The starting design was a 78-residue minibinder that laid two helices against a largely helical stretch of small ribosomal subunit protein bS20 from Planctomycetota.

Target sequence: MRQDKKRHARNKWRKQRVRLQTRAFSEAVRTKDVKGAEEEFRKLCSILDKVSSTSTMHKNTAARKKSRLAAHLKALRAA

Starting binder sequence: SEEEIIAILKRIIAILNKILDLIDRISDILDDAIIKASEEAAEVIKEMAGELDKIEDFFDDLYSYFKRELREAKRRAQ

Structure prediction before any mutation:
Amino acid sequence: MRQDKKRHARNKWRKQRVRLQTRAFSEAVRTKDVKGAEEEFRKLCSILDKVSSTSTMHKNTAARKKSRLAAHLKALRAA
Amino acid sequence: SEEEIIAILKRIIAILNKILDLIDRISDILDDAIIKASEEAAEVIKEMAGELDKIEDFFDDLYSYFKRELREAKRRAQ
């Protein structure tokens, strides 16, 4: 029981981090901050890999999020 | 019976998974909207995303509660 509550809290914290980091990435892209967007993208990929490995997030969901973010970064670099 | 309880809990968990997936997809839409927004619109969209985060947290806690109930029901059925 205590282990289940600890695991749930850790997974919730990781999901909240994904949302926070994605929002930071989106703001960096909006303001055309290429270096900021690149840094947030690296952090996001690391978090997404961790959450998908712990069954907090399905691997297909993590891959979709990475692909979406990568597309935004590619577009920003080309502008 | 324990079998009926287990079946009901599995259905509840399946519905919660669909709700959480939908919330996640809406969150992606809001993030994309931030990218296209003016500074003023982006702040409003970020506030909306914050409210969606609270809704997600509620359903995530509910999901966790019913997952525990399912484990206990399965244990009782052994």

All structures and binding effects described here were computed, not measured.

The target's surface was rich in lysine and arginine, and the binder met it mostly with acids. On binder helix 1, Asp24, Asp28 and Asp32 faced target Arg64, Lys65 and Arg68, while Ile35 rested against target Ser26, Val29 and His72. On helix 2, acids from Asp53 to Asp61 paired with target Lys12, Lys15, Arg19 and Arg23. This design was the first baseline, the best design so far, from which variants were made.

The first variant combined Arg25Asp, Asp57Gln and Arg71Asn. Binder Arg25 had no steady partner, Asp57 touched target Lys12, Gln16 and Arg19, and Arg71 paired with target Asp4. Predicted binding worsened greatly. No reliable pose emerged, perhaps because salt bridges to target Arg19 and Asp4 were removed together.

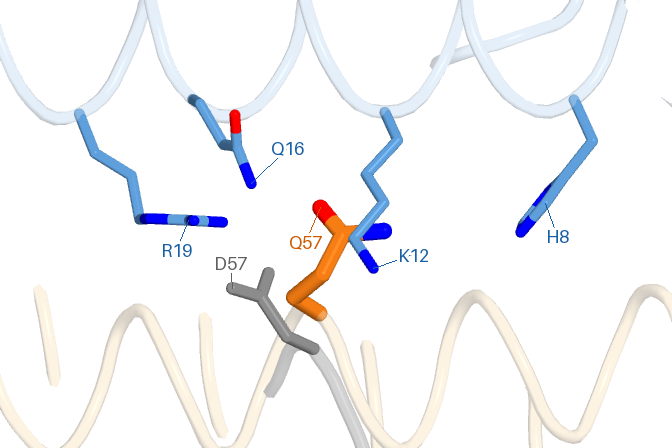
Asp57Gln overlaid on the earlier pose near target His8, Lys12, Gln16 and Arg19, with the old side chain gray, the new one orange and target residues blue. These views use one predicted model apiece and draw its polar contacts as dashes; only those that persist from model to model count as bonds in the text.

Arg25Glu and Asp57Tyr changed the same unengaged arginine and the aspartate bridging to target Arg19. Against the baseline, this variant lost on predicted affinity. Binder Glu25 found no partner, and Tyr57 lay against target Lys12 without bonding to Gln16 or Arg19, so the ring may have been a poor trade for polar contacts.

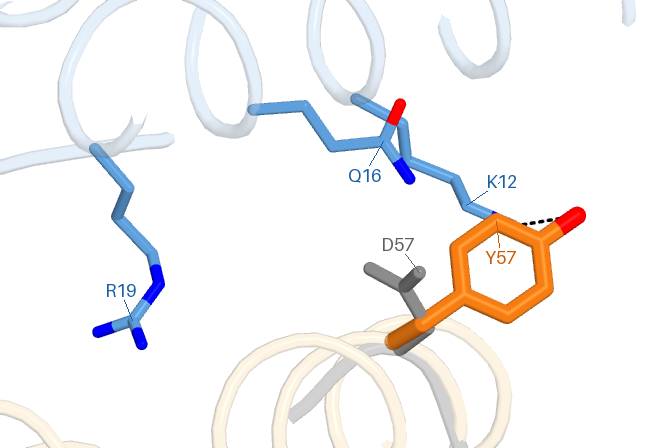
Asp57Tyr with target Lys12, Gln16 and Arg19.

Arg25Tyr and Asp57Lys were examined at the same positions. Modelled binding was greatly diminished, and the binder could not be placed with confidence. A lysine so near target Lys12 and Arg19 was plausibly repelled.

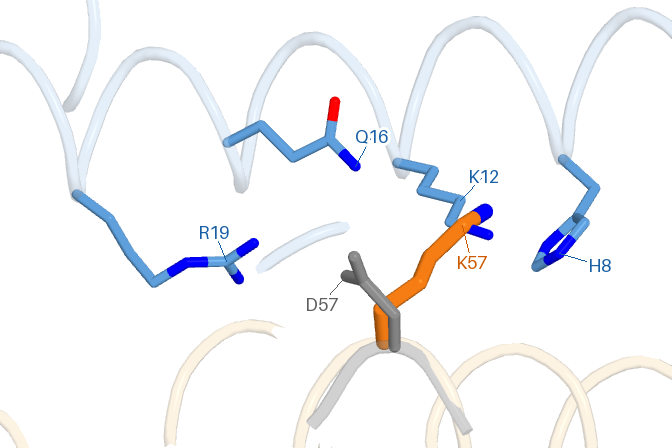
Asp57Lys overlaid on the earlier pose near target His8, Lys12, Gln16 and Arg19.

Asp31Glu and Ser64Phe enlarged residues that touched target Thr22 and His8, respectively. With both installed, the design was predicted to be a superior binder. Glu31 kept target Thr22 and added a salt bridge to Arg23 and a hydrogen bond to Ser26, while Phe64 spread over target Asp4, Lys5 and His8. Longer reach and more buried surface could each have helped. Both changes entered the new baseline.

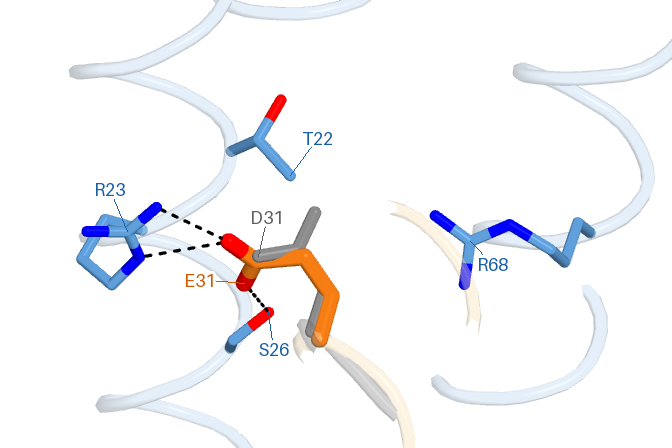
Asp31Glu with target Thr22, Arg23, Ser26 and Arg68.

Lys46Gln, Glu56Asp and Asp60Met altered the salt-bridge partners of target Glu27, Arg19 and Lys15, respectively. Computed binding held about level, and the baseline was kept. Binder Gln46 made only faint contact, but Asp56 bridged target Lys15 and Arg19, and Met60 lay along target Lys12 and Lys15. Gains and losses may have cancelled.

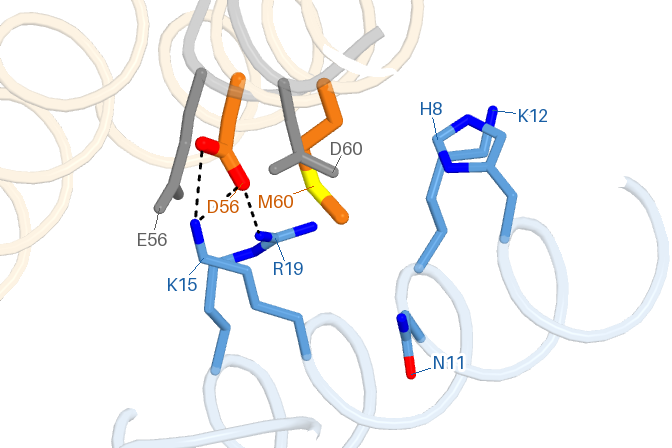
Asp60Met and Glu56Asp with target Lys12, Lys15 and Arg19.

Next came Asp32Gln and Ala49Ser. Binder Asp32 had bonded to target Arg68 and His72, while Ala49 grazed target Arg23. The variant lost to the baseline on modelled affinity. Ser49 hydrogen-bonded to target Arg23, but Gln32 merely leaned on target Arg68, suggesting that the new bond did not repay the lost charge pair.

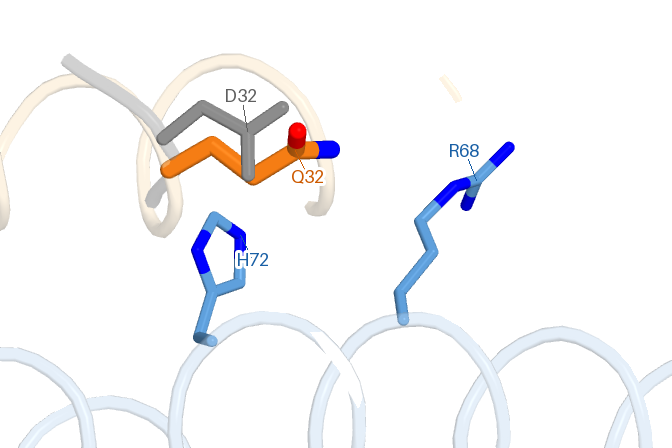
Asp32Gln with target Arg68 and His72.

Ile34Val, Glu39Tyr and Lys46Ala were tried together. Binder Ile34 had rested on target Ser26, Glu39 had brushed target Arg30, and Lys46 had engaged target Arg23 and Glu27. Predicted binding fell sharply, leaving no dependable pose. Trimming the side chains at 34 and 46 may have removed too much support.

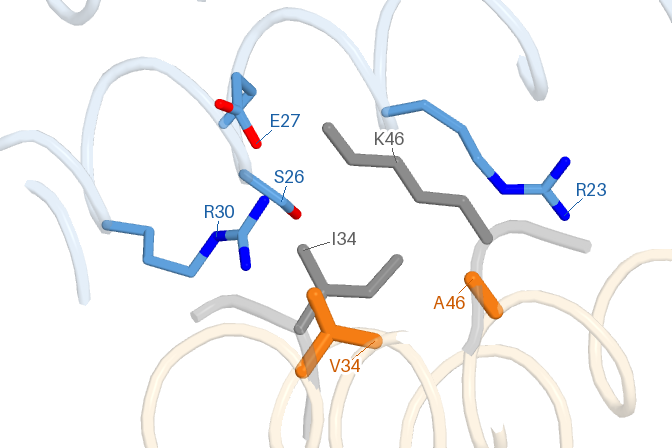
Ile34Val and Lys46Ala with target Arg23, Ser26, Glu27 and Arg30.

Glu39Trp and Ala49Leu added bulk where the binder only skimmed target Arg30 and Arg23. The result was a roughly equivalent binder in the prediction, and it was not adopted. Trp39 stayed peripheral. Leu49 settled against target Arg23 as binder Lys46 left it, possibly just exchanging one contact for another.

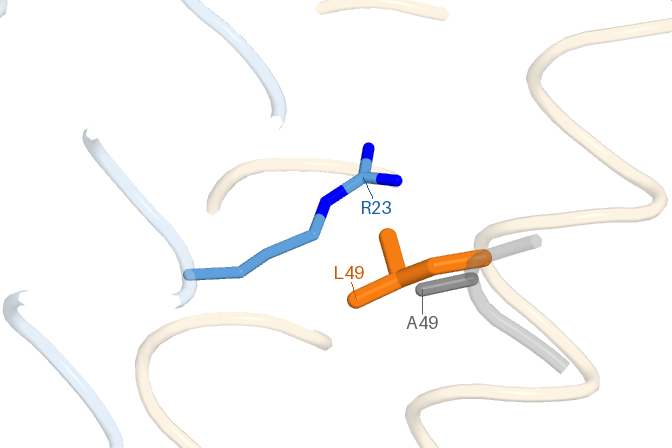
Ala49Leu with target Arg23.

Another variant carried Asp28Asn, Ile35Val and Asp61Val. Binder Asp28 had paired with target Lys65 and Arg68, Ile35 had covered the patch around target Val29, and Asp61 had bonded to target His8 and Lys12. Computed binding worsened greatly. There was no trustworthy pose to inspect, but neutralizing acids on both helices was a likely contributor.

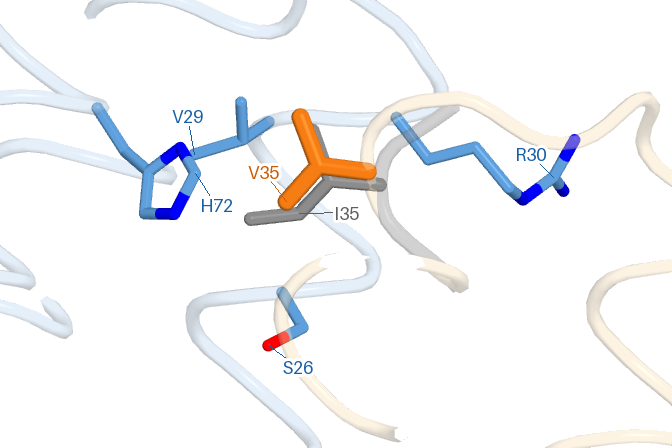
Ile35Val overlaid on the earlier pose near target Ser26, Val29, Arg30 and His72.

Asp32Tyr, Ile35Glu and Asp61Glu replaced partners of target Arg68, Val29 and Lys12, respectively. Against the baseline, the variant lost heavily on predicted affinity. Its placement was uncertain. Putting a carboxylate against a nonpolar valine was probably costly, as was giving up the salt bridge at binder position 32.

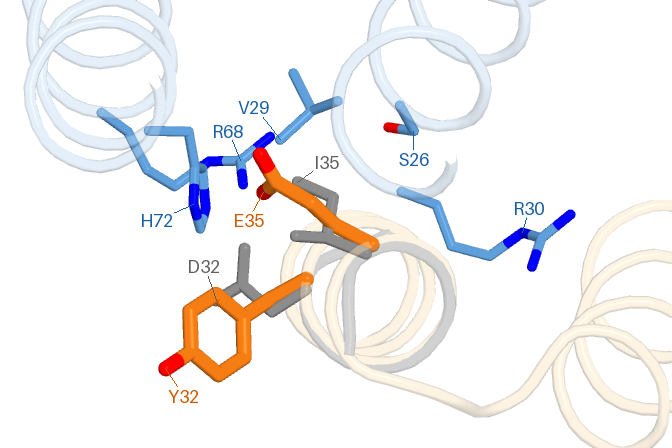
Ile35Glu and Asp32Tyr overlaid on the earlier pose near target Ser26, Val29, Arg68 and His72.

Glu31Gln and Asp61Ser were examined next, removing the charges paired with target Arg23 and Lys12. Modelled binding was diminished. Binder Gln31 retained target Thr22 and Ser26 but lost Arg23, and Ser61 scarcely reached target His8. Neutral polar groups apparently could not stand in for this pair of acids.

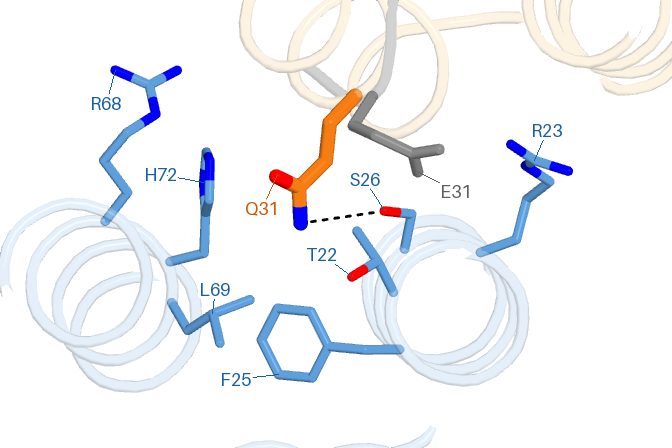
Glu31Gln with target Thr22, Arg23 and Ser26.

Asp28Leu, Glu31Tyr and Glu39Asp followed. Binder Asp28 had bridged target Lys65 and Arg68, Glu31 had bridged target Arg23, and Glu39 had lain near target Arg30. With these installed, the design was expected to be a far inferior binder. Leu28 and Asp39 had no steady partners, and Tyr31 only grazed target Arg19 and Arg23. Helix 1 seemed to have lost much of its electrostatic grip.

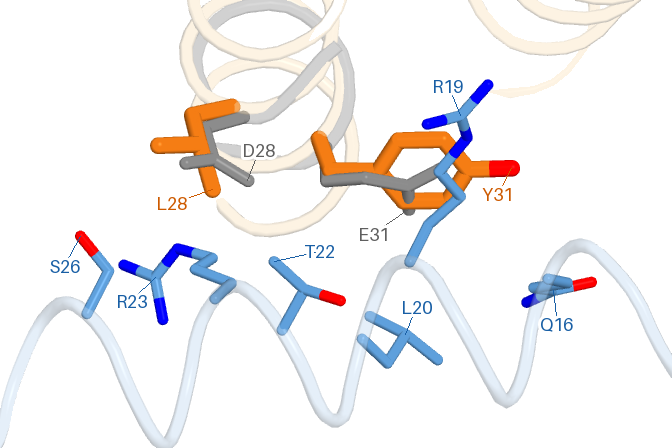
Glu31Tyr and Asp28Leu, with the old binder overlaid on the new pose, near target Arg19, Thr22, Arg23 and Ser26.

Asp32Glu and Asp57Glu lengthened the acids paired with target Arg68 and Arg19. Predicted binding worsened greatly. Yet both salt bridges survived, binder Glu32 added packing against target His72, and Glu57 reached target Lys12 and Gln16. The contacts did not explain the loss, a reminder that conserving charge does not guarantee a harmless change.

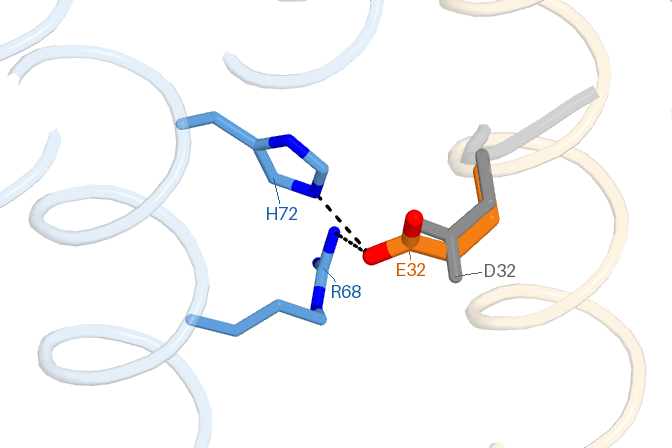
Asp32Glu with target Arg68 and His72.

Asp32Tyr was then combined with Arg71Tyr and Glu72Gln. Binder Asp32 and Arg71 had formed salt bridges to target Arg68 and Asp4, while Glu72 hardly met target Met1. This variant lost on computed affinity. Tyr32 touched only target His72, Tyr71 disengaged, and Gln72 remained marginal. Either missing bridge could have been responsible.

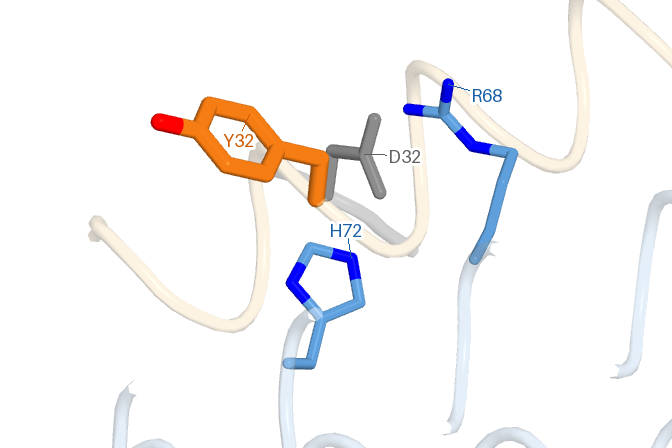
Asp32Tyr with target Arg68 and His72.

Ile35Leu and Arg68Trp were tested as a pair. Binder Ile35 had touched target Ser26, Val29 and His72, and the binder's own Arg68 had sat near the like charge of target Lys5. Predicted binding was reduced. Leu35 kept the same partners and Trp68 reached target Met1, though binder Lys46 slipped off target Arg23. These contacts offered no clear cause, but a poorer fit of either new side chain was possible.

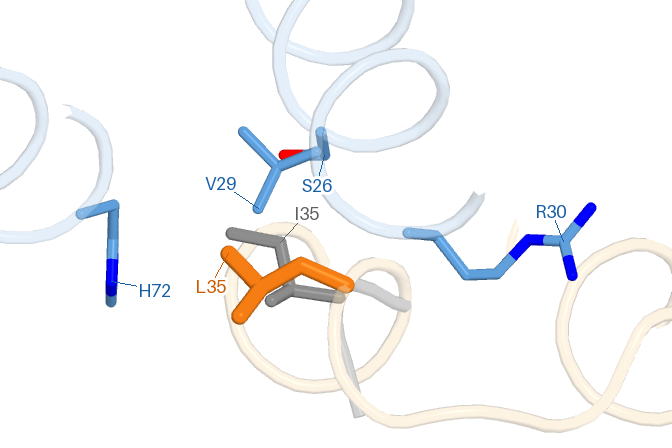
Ile35Leu with target Ser26, Val29, Arg30 and His72.

Ala37Lys, Ala42Met and Asp53Ser changed two alanines beside target Arg30 and an acid paired with target Arg19. The design came out a far inferior binder in the model. Lys37 made no steady contact, Met42 still lay on target Arg30, and Ser53 offered target Arg19 a hydrogen bond instead of a salt bridge. Binder Lys46 also came close to target Arg30, so weaker attraction and added repulsion may have combined.

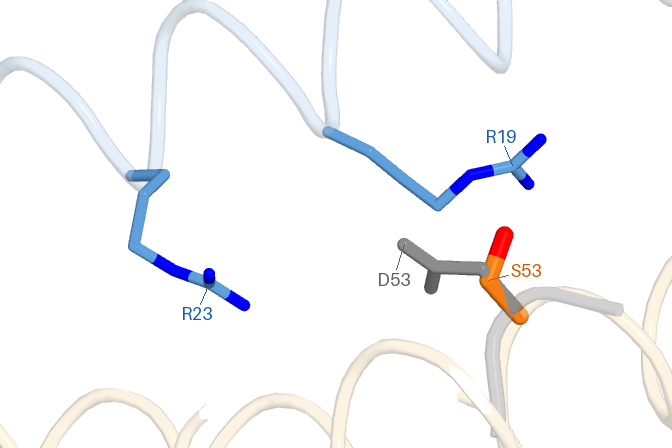
Asp53Ser with target Arg19 and Arg23.

Ser27Gln, Asp57Ser and Arg68Met came next. Binder Ser27 had lacked a steady partner, Asp57 had paired with target Arg19, and binder Arg68 had faced target Lys5. Predicted binding improved. Gln27 lay against target Arg19 and hydrogen-bonded to Arg23, Ser57 hydrogen-bonded to target Lys12, and Met68 nestled against target Met1 and Asp4. Binder Asp24 picked up target Arg19, and Glu31 moved its salt bridge to target Arg68. New contacts and relief of repulsion probably contributed, though no single change could be credited. All three joined the baseline.

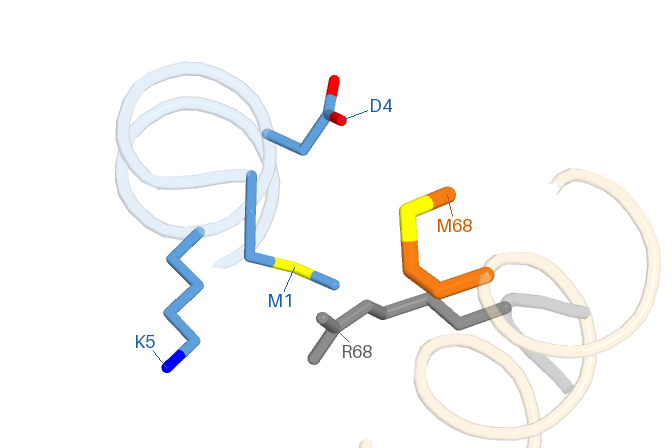
Arg68Met with target Met1, Asp4 and Lys5.

Ile35Phe and Lys46His altered the residue covering target Val29 and the one paired with target Glu27. Against the new baseline, the variant lost on predicted affinity. Binder Phe35 reached further, to target Phe25 and Leu69, but His46 held target Glu27 by only a hydrogen bond, and binder Asp24 and Asp32 lost bonds to target Lys65 and His72, respectively. The extra packing apparently did not offset the polar losses.

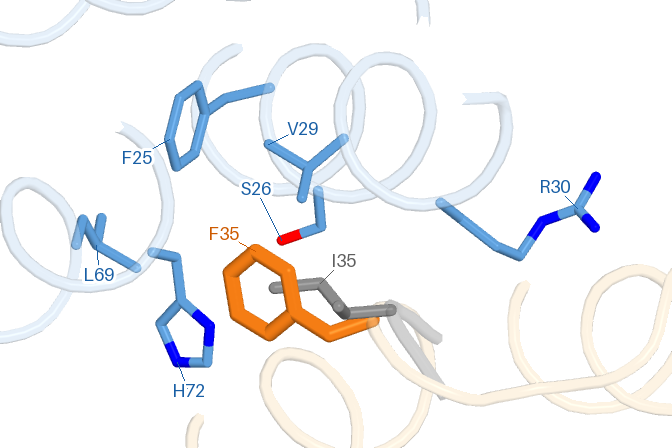
Ile35Phe with target Phe25, Ser26, Val29, Leu69 and His72.

The best design overall carried Ser27Gln, Asp31Glu, Asp57Ser, Ser64Phe and Arg68Met. It was predicted to bind far better than the start, with a confidently modelled interface.

Final binder sequence: SEEEIIAILKRIIAILNKILDLIDRIQDILEDAIIKASEEAAEVIKEMAGELDKIESFFDDLYFYFKMELREAKRRAQ

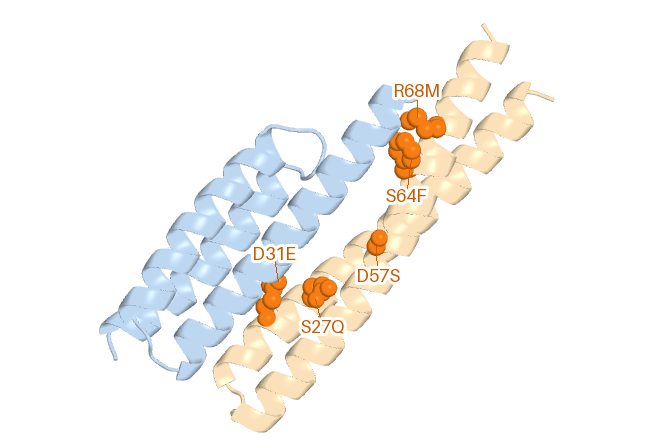
The whole final complex, with the target pale blue, the binder pale orange and side chains that differ from the start as orange spheres.

For this target, the predictions favored an acidic binding face with nonpolar packing toward its ends. On binder helix 1, Asp24, Asp28, Glu31 and Asp32 served target Arg19, Lys65 and Arg68, Gln27 supplied a polar link to target Arg23, and Ile34 and Ile35 covered the patch around target Ser26. On helix 2, Asp53, Glu56, Asp60 and Asp61 matched the basic run from target Lys12 to Arg23, while Lys46 and Arg71 answered target Glu27 and Asp4. The favored combinations also placed a small polar serine at binder position 57, and hydrophobic Phe64 and Met68 against the start of the target chain.

The predictions argued against stripping the acids from binder positions 28, 31, 32, 53 and 61, or adding positive charge beside the target's basic residues. Every variant that replaced binder Asp32 or Ile35 fared worse, even with a close chemical relative, and extra contacts alone did not assure a gain. Because changes always came in groups, these preferences were firmer for the combinations than for any single residue.